# Mutating a minibinder against a bacterial pyridoxamine 5'-phosphate oxidase family protein

Target sequence: MTLKEYFTTTEGTAVLSTADREGNVNSAIYARPHVMDDGRLAFLMRERLSYANISSNPRAAYLFKENGPGYQGKRLILNKVDESDDQELVESLRRTSHGSKKGDDITRVVYFQVTKELPLVGSGE

Starting binder, 90 residues: GEDEVKILEIEVVIVAENEKDLVKKLKKAEKKVNKILDKNIDVDAVEIEALLKVPGMSVEKLMDYGLAFILPLAEKAQKNLDEQEEEAKN

Here is the predicted structure of the unmutated complex.
């Protein structure tokens, strides 16, 4: 199963970790990425700390846990490779209304290359 | 009336001396966040964020700690939102 098929057909809970140049880490809830035809992942990111971090340190870690019993999912090591502020593109990728705050931060599409794909490891860890 | 989405935002900031200290502080923070999540708060979504600083710890390891800390809290938050919606329909 490709990553595109996986994230299209699988629901779950996900977290993205990013770091600044000093190694301070921010971890926050993120929605599933969009998998592009070229294999890159696209995330909608507001102008918050995670976005600032990847502007100076492109490495990120992403943990996705599938809904349901057990402990199934994926851990992805990512590297930022591009971004777009095209608002038509942003809105075409938006899945829920609560992810778009009006009058607040600008939302961008941020593209990542997957550098490593790992299974989810350990429950309760 | 305003049709604004109501969001509960929880921010955890941990500055720890080493990995052992980080683990202790994360356990305390987990208890505090769970206590907040156990309150019956009428919101549409919950956002949880953790900022971790530990001198000398590798970025990869610290990222893994952040992922492991947020994930179960995010799941609990979603479970609480689901239960809130079920109760409100009655």

The site lay mainly on the target's strands, where V15, V25, I29 and L63 offered hydrophobic surface and R46, R48 and K65 offered positive charge. The binder's second strand paired with the target backbone at V25 and S27, while its second helix lay across the neighbouring side chains.

All structures and outcomes here came from computational prediction, with no experimental measurement. Each design was made from the running best, initially the starting binder, and compared with it.

## E to T at position 60

With T in place of E at position 60, the modelled interface deteriorated. In the binder's second helix, E60 had formed a salt bridge with target R59, whereas the short, neutral threonine made no steady contact. Losing the charge pair may explain the result, which came despite a new bridge from binder E9 to target K102. The starting binder remained the running best.

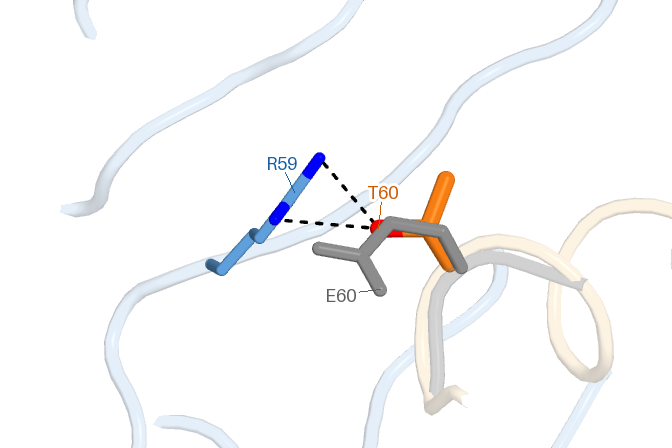
E to T at position 60 near target R59, with the old side chain gray, the new one orange and target residues blue. In every panel, a dashed line is a polar contact in that particular model; the text goes by what most predictions agree on, which may be fewer bonds.

## L to N at position 51

Changing L to N at position 51 improved the modelled interface. On the binder's second strand, leucine had rested against target N26; asparagine only brushed target V25, N26 and L49. A small amide may suit this partly polar strand edge better than a hydrocarbon, although such light contacts did not establish the cause. This design became the running best.

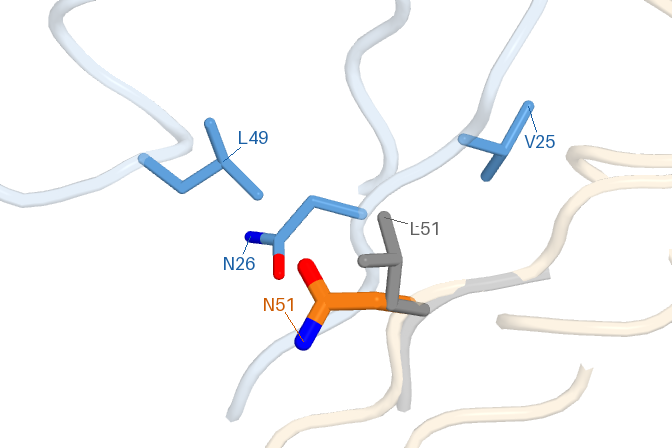
L to N at position 51, with target V25, N26 and L49.

## L to K at position 62 and L to Q at position 67

The modelled interface improved when L became K at position 62 and L became Q at position 67, both in the second helix. Binder K62 kept the leucine's contact with target V25 and added a hydrogen bond to the backbone of target G23. Lysine can do both because its amine sits at the end of a hydrocarbon stem.

Binder Q67 still touched target V15 and L63 but gave up L16, S17 and A61. Nearby, binder M63 lost its hydrogen bond to target S17 and its packing against A19 and A61. The gain thus came despite lost contacts, and neither mutation could be credited alone. Both were carried forward with N51.

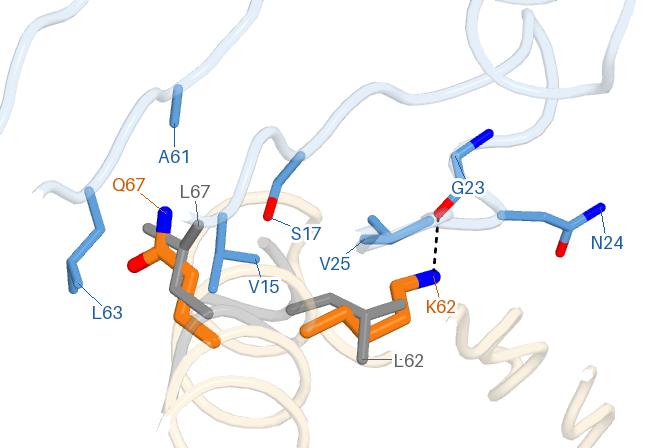
L to K at position 62 and L to Q at position 67, with target residues including V15, G23, V25 and L63.

## E to N at position 11

The mutation of E to N at position 11 left the modelled interface essentially unchanged. On the binder's first strand, glutamate had no steady target partner, and asparagine merely grazed target R48. The position appeared peripheral, and the mutation was not kept.

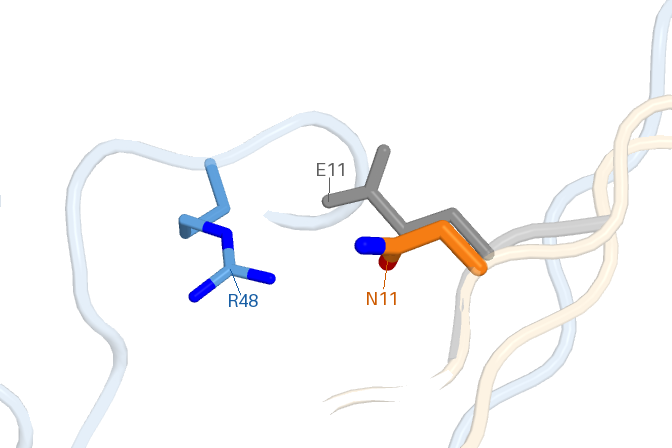
E to N at position 11, near target R48.

## A to L at position 74

Replacing A with L at position 74 made the modelled interface deteriorate sharply. From the second helix, alanine had touched target I29, and leucine reached T13 as well. New contacts also appeared elsewhere, but binder I48 lost both its packing against target I29 and the backbone hydrogen bond it made with that residue in the running best. The larger side chain probably disturbed the end of the strand pairing. Alanine was retained.

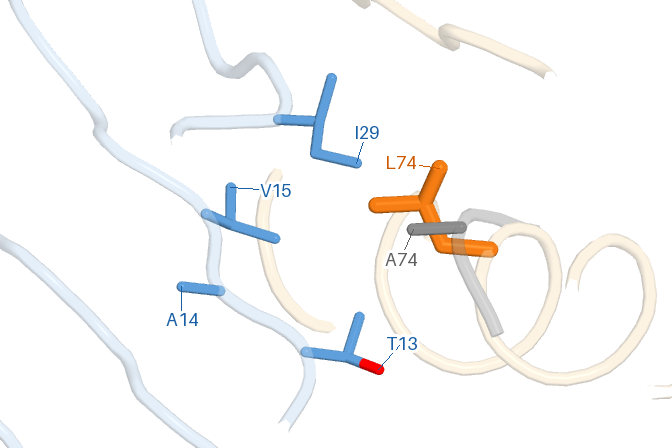
A to L at position 74, with target T13, A14, V15 and I29.

## E to A at position 11

With E changed to A at position 11, the modelled interface held level. Neither side chain contacted the target steadily, which again suggested that this binder glutamate contributed little. The running best stood.

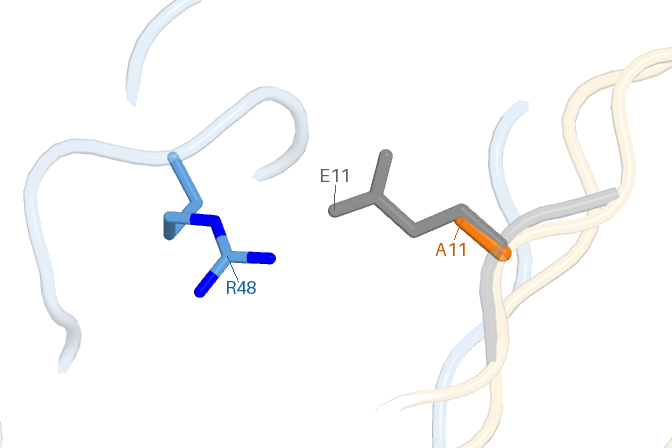
E to A at position 11, shown with target R48.

## E to L at position 9

Exchanging E for L at position 9 made no appreciable difference to the modelled interface. In the running best, this first-strand glutamate formed a salt bridge with target R48; leucine lay against the same arginine instead. Either packing compensated for the charge pair or the bridge mattered little. The mutation was not adopted.

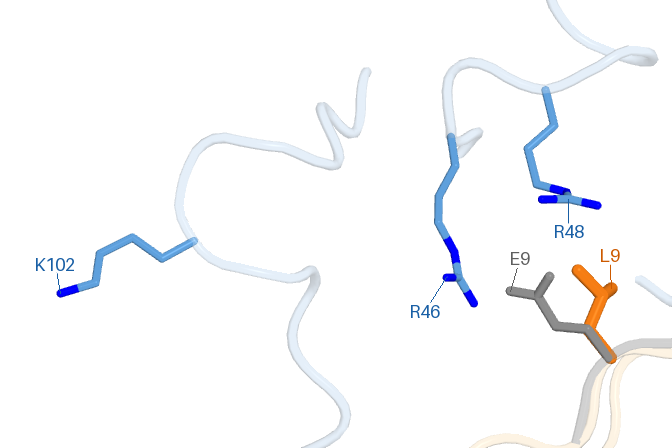
E to L at position 9, with target R46, R48 and K102.

## I to Q at position 48 and I to K at position 70

A large deterioration of the modelled interface followed the changes of I to Q at position 48 and I to K at position 70. Binder I48 had packed against target I29 and paired with its backbone, while binder I70 had covered target V15 and S27. Neither replacement held a steady contact, and the binder shifted on the target. Binder N51 also lost the contacts it had in the running best, a hydrogen bond to the target V25 backbone and packing against target L49.

Polar side chains probably suited this largely hydrophobic patch poorly, though their separate effects were unresolved. Both isoleucines stayed.

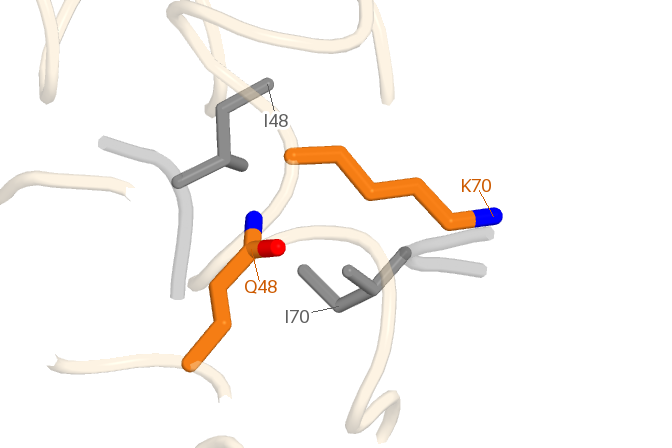
I to Q at position 48 and I to K at position 70, with the old binder laid onto the new pose and no target residue near enough to draw.

## M to A at position 63

Shortening M to A at position 63 left the modelled interface about the same. The helix methionine had packed against target S17, T18 and V25, whereas alanine barely reached S17, V25 and S27. Binder V59 gained contact with target V25, perhaps making up part of the loss. The running best kept methionine.

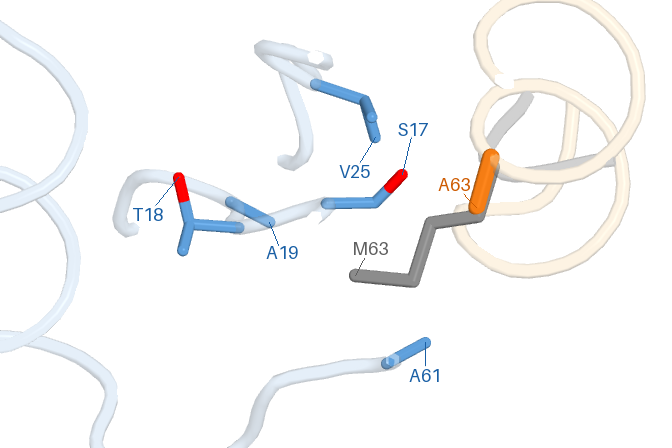
M to A at position 63, with target S17, T18, A19, V25 and A61.

## I to L at position 48

The modelled interface held steady when I became L at position 48. Leucine preserved both the packing against target I29 and the backbone hydrogen bond to it. A similarly sized hydrophobic residue apparently served equally well on this strand, but without a gain it was not carried forward.

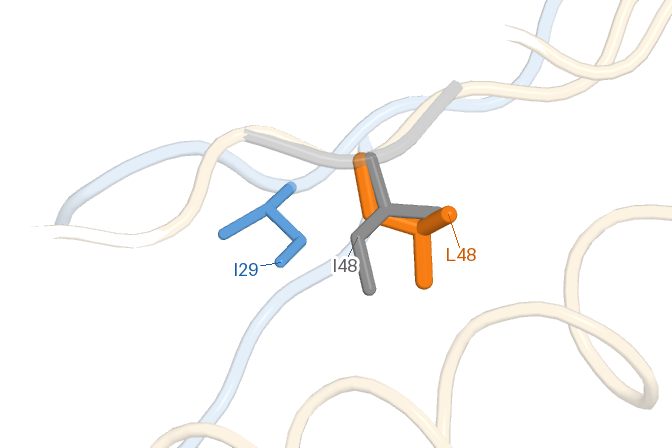
I to L at position 48, beside target I29.

## E to A at position 9 and E to M at position 11

Together, E to A at position 9 and E to M at position 11 had little effect on the modelled interface. Binder A9 gave up the salt bridge to target R48, and binder M11 only skimmed target N26 and L49. Since alanine supplied no replacement packing, the bridge looked dispensable. Neither mutation was kept.

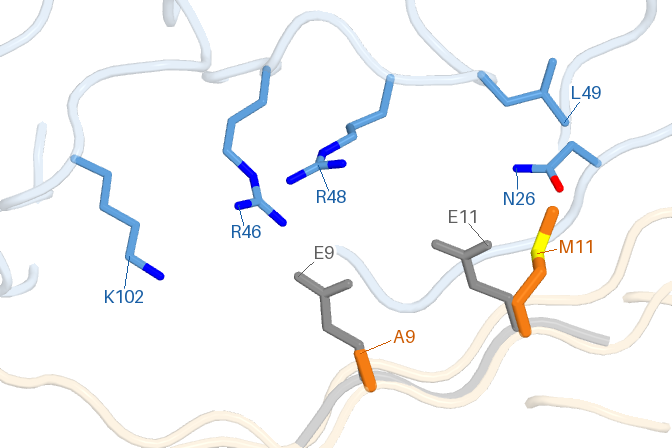
E to A at position 9 and E to M at position 11, with target residues including N26, R48 and L49.

## E to R at position 49 and A to V at position 74

The modelled interface deteriorated greatly with E to R at position 49 and A to V at position 74. Binder R49 still touched target A28 but lost the glutamate's hydrogen bond to target N26, and it brought positive charge near target R48. Binder V74, like the earlier leucine, contacted target T13 and I29.

Once more, binder I48 lost its hold on target I29, and binder N51 also lost its hydrogen bond to target V25. Crowding at position 74 would fit both designs that enlarged it, but charge repulsion could have contributed here. Both mutations were dropped.

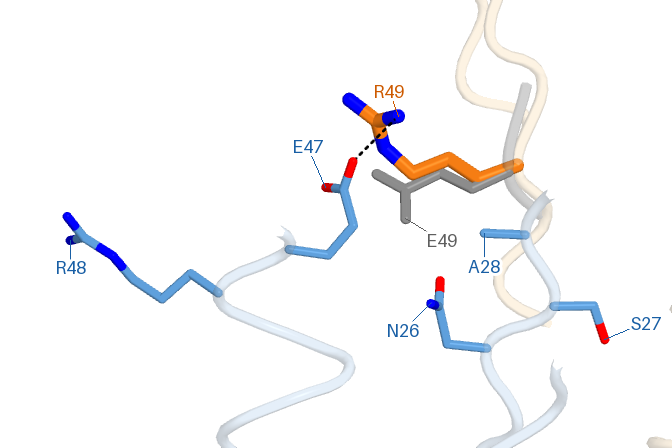
E to R at position 49, with target N26, S27, A28, E47 and R48.

## K to Y at position 62

Mutating K to Y at position 62 caused the modelled interface to deteriorate markedly. Tyrosine still packed against target V25 but made no hydrogen bond to the G23 backbone, and new contacts from binder Q67 did not compensate. Leucine had also lacked that bond, so lysine's reach and flexible amine may have been useful here, while the ring's bulk may have added a penalty. K62 remained.

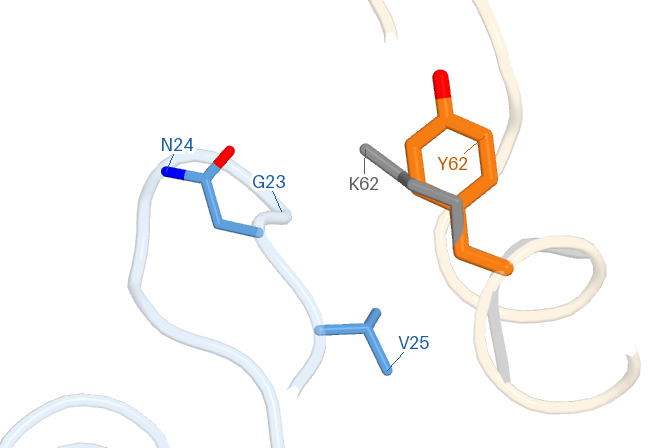
K to Y at position 62, with target G23, N24 and V25.

## I to Y at position 70

Substituting Y for I at position 70 brought a steep deterioration in the modelled interface. Tyrosine kept the contacts with target V15 and S27, reached A28 and hydrogen-bonded to the I29 backbone. Meanwhile, binder I48 lost its backbone bond and packing with target I29, and binder A74 lost touch with it too. The ring probably displaced these neighbours, gaining contacts at the expense of strand pairing. The running best was unchanged.

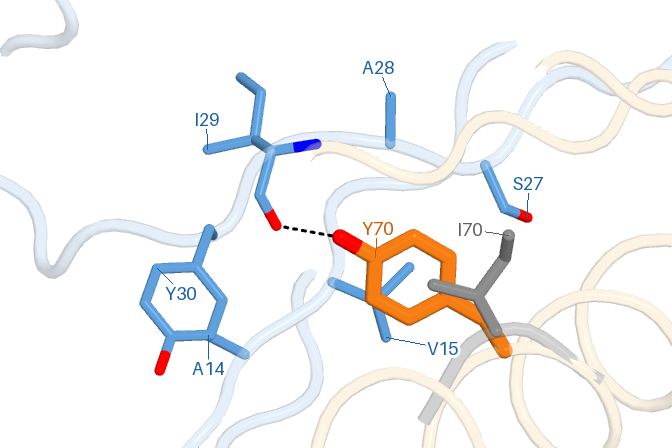
I to Y at position 70, with target residues including V15, S27, A28 and I29.

## E to Y at position 11

Changing E to Y at position 11 neither improved nor harmed the modelled interface appreciably. Glutamate had no steady contact, and even this large ring only grazed target N26 and L49, consistent with a position at the margin. It was not retained.

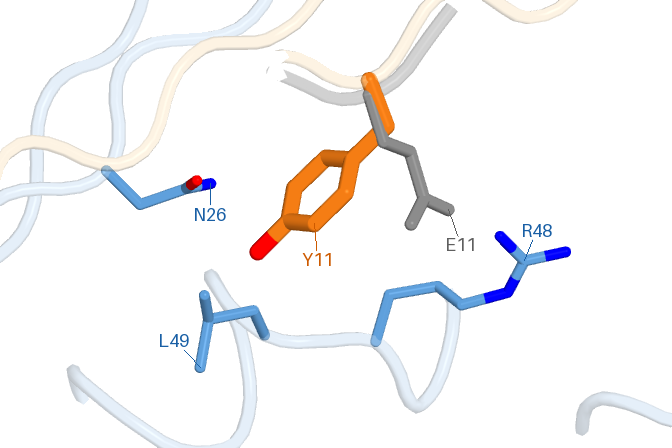
E to Y at position 11, with target N26, R48 and L49.

## D to S at position 44

After D became S at position 44, the modelled interface stayed much as before. The aspartate, in a binder loop, had no steady partner, and serine made only glancing contact with target H98. The charge seemed unimportant to the interface, and the running best stood.

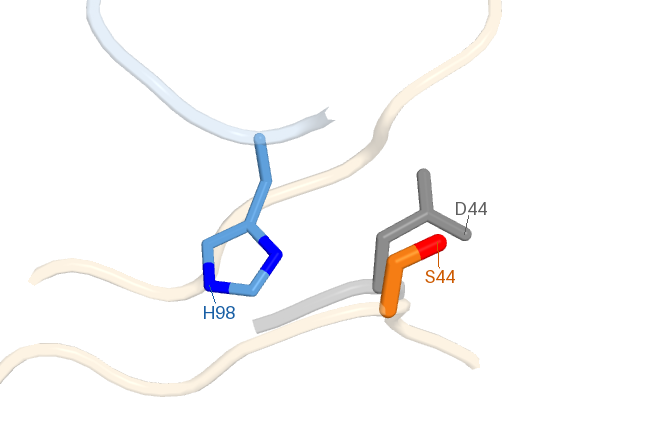
D to S at position 44, near target H98.

## L to E at position 71

The mutation of L to E at position 71 produced no real change in the modelled interface. The helix leucine had touched target T13, V15, L63 and K65; glutamate kept only L63 and K65. The nearby lysine may have made an acid tolerable, although no salt bridge appeared between them. Binder V5 also gained contact with target K101, and binder Q67 a hydrogen bond to the target A61 backbone. The mutation was not kept.

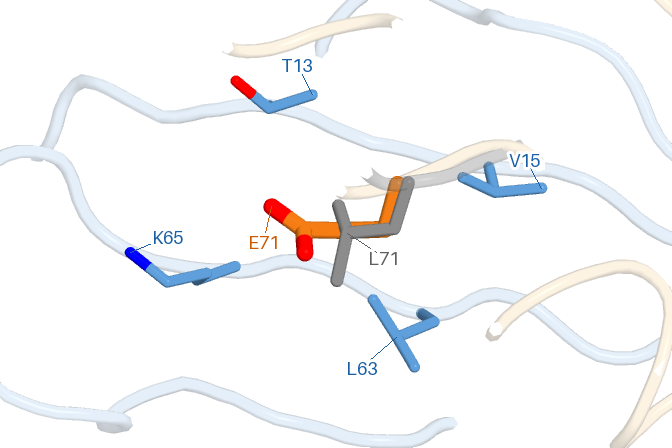
L to E at position 71, with target T13, V15, L63 and K65.

## The overall best design

The best design carried L to N at position 51, L to K at position 62 and L to Q at position 67. Its modelled interface was confidently predicted and greatly improved over the start.

Final binder: GEDEVKILEIEVVIVAENEKDLVKKLKKAEKKVNKILDKNIDVDAVEIEANLKVPGMSVEKKMDYGQAFILPLAEKAQKNLDEQEEEAKN

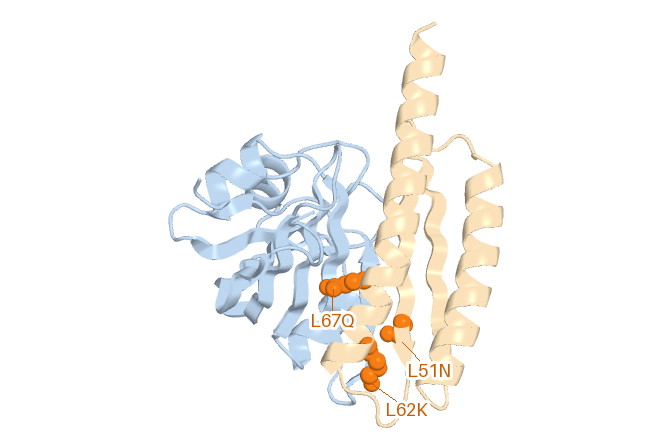
The whole final complex, with the target pale blue, the binder pale orange and side chains that differ from the start as orange spheres.

## What this target wants from a binder

The predictions favored an intact strand pairing, with the backbones of binder residues 48, 50 and 52 bonded to target I29, S27 and V25. Around target I29 and V15, they favored closely fitted hydrophobic side chains: I or L at binder position 48, I at 70 and the small A at 74.

Near target G23 and V25, they favored polar groups able to reach the backbone, namely binder N51 and K62. Binder Q67 and E49 belonged to the best design, though neither was tested alone. E60 was preferred to threonine, even though its salt bridge was absent from the final model. Binder positions 9, 11, 44, 63 and 71 tolerated the substitutions tried, without gain.

The predictions argued against aromatic rings at binder positions 62 and 70, extra bulk at 74, and making 48 and 70 polar together. Added contacts did not pay when they came at the cost of the strand pairing at target I29.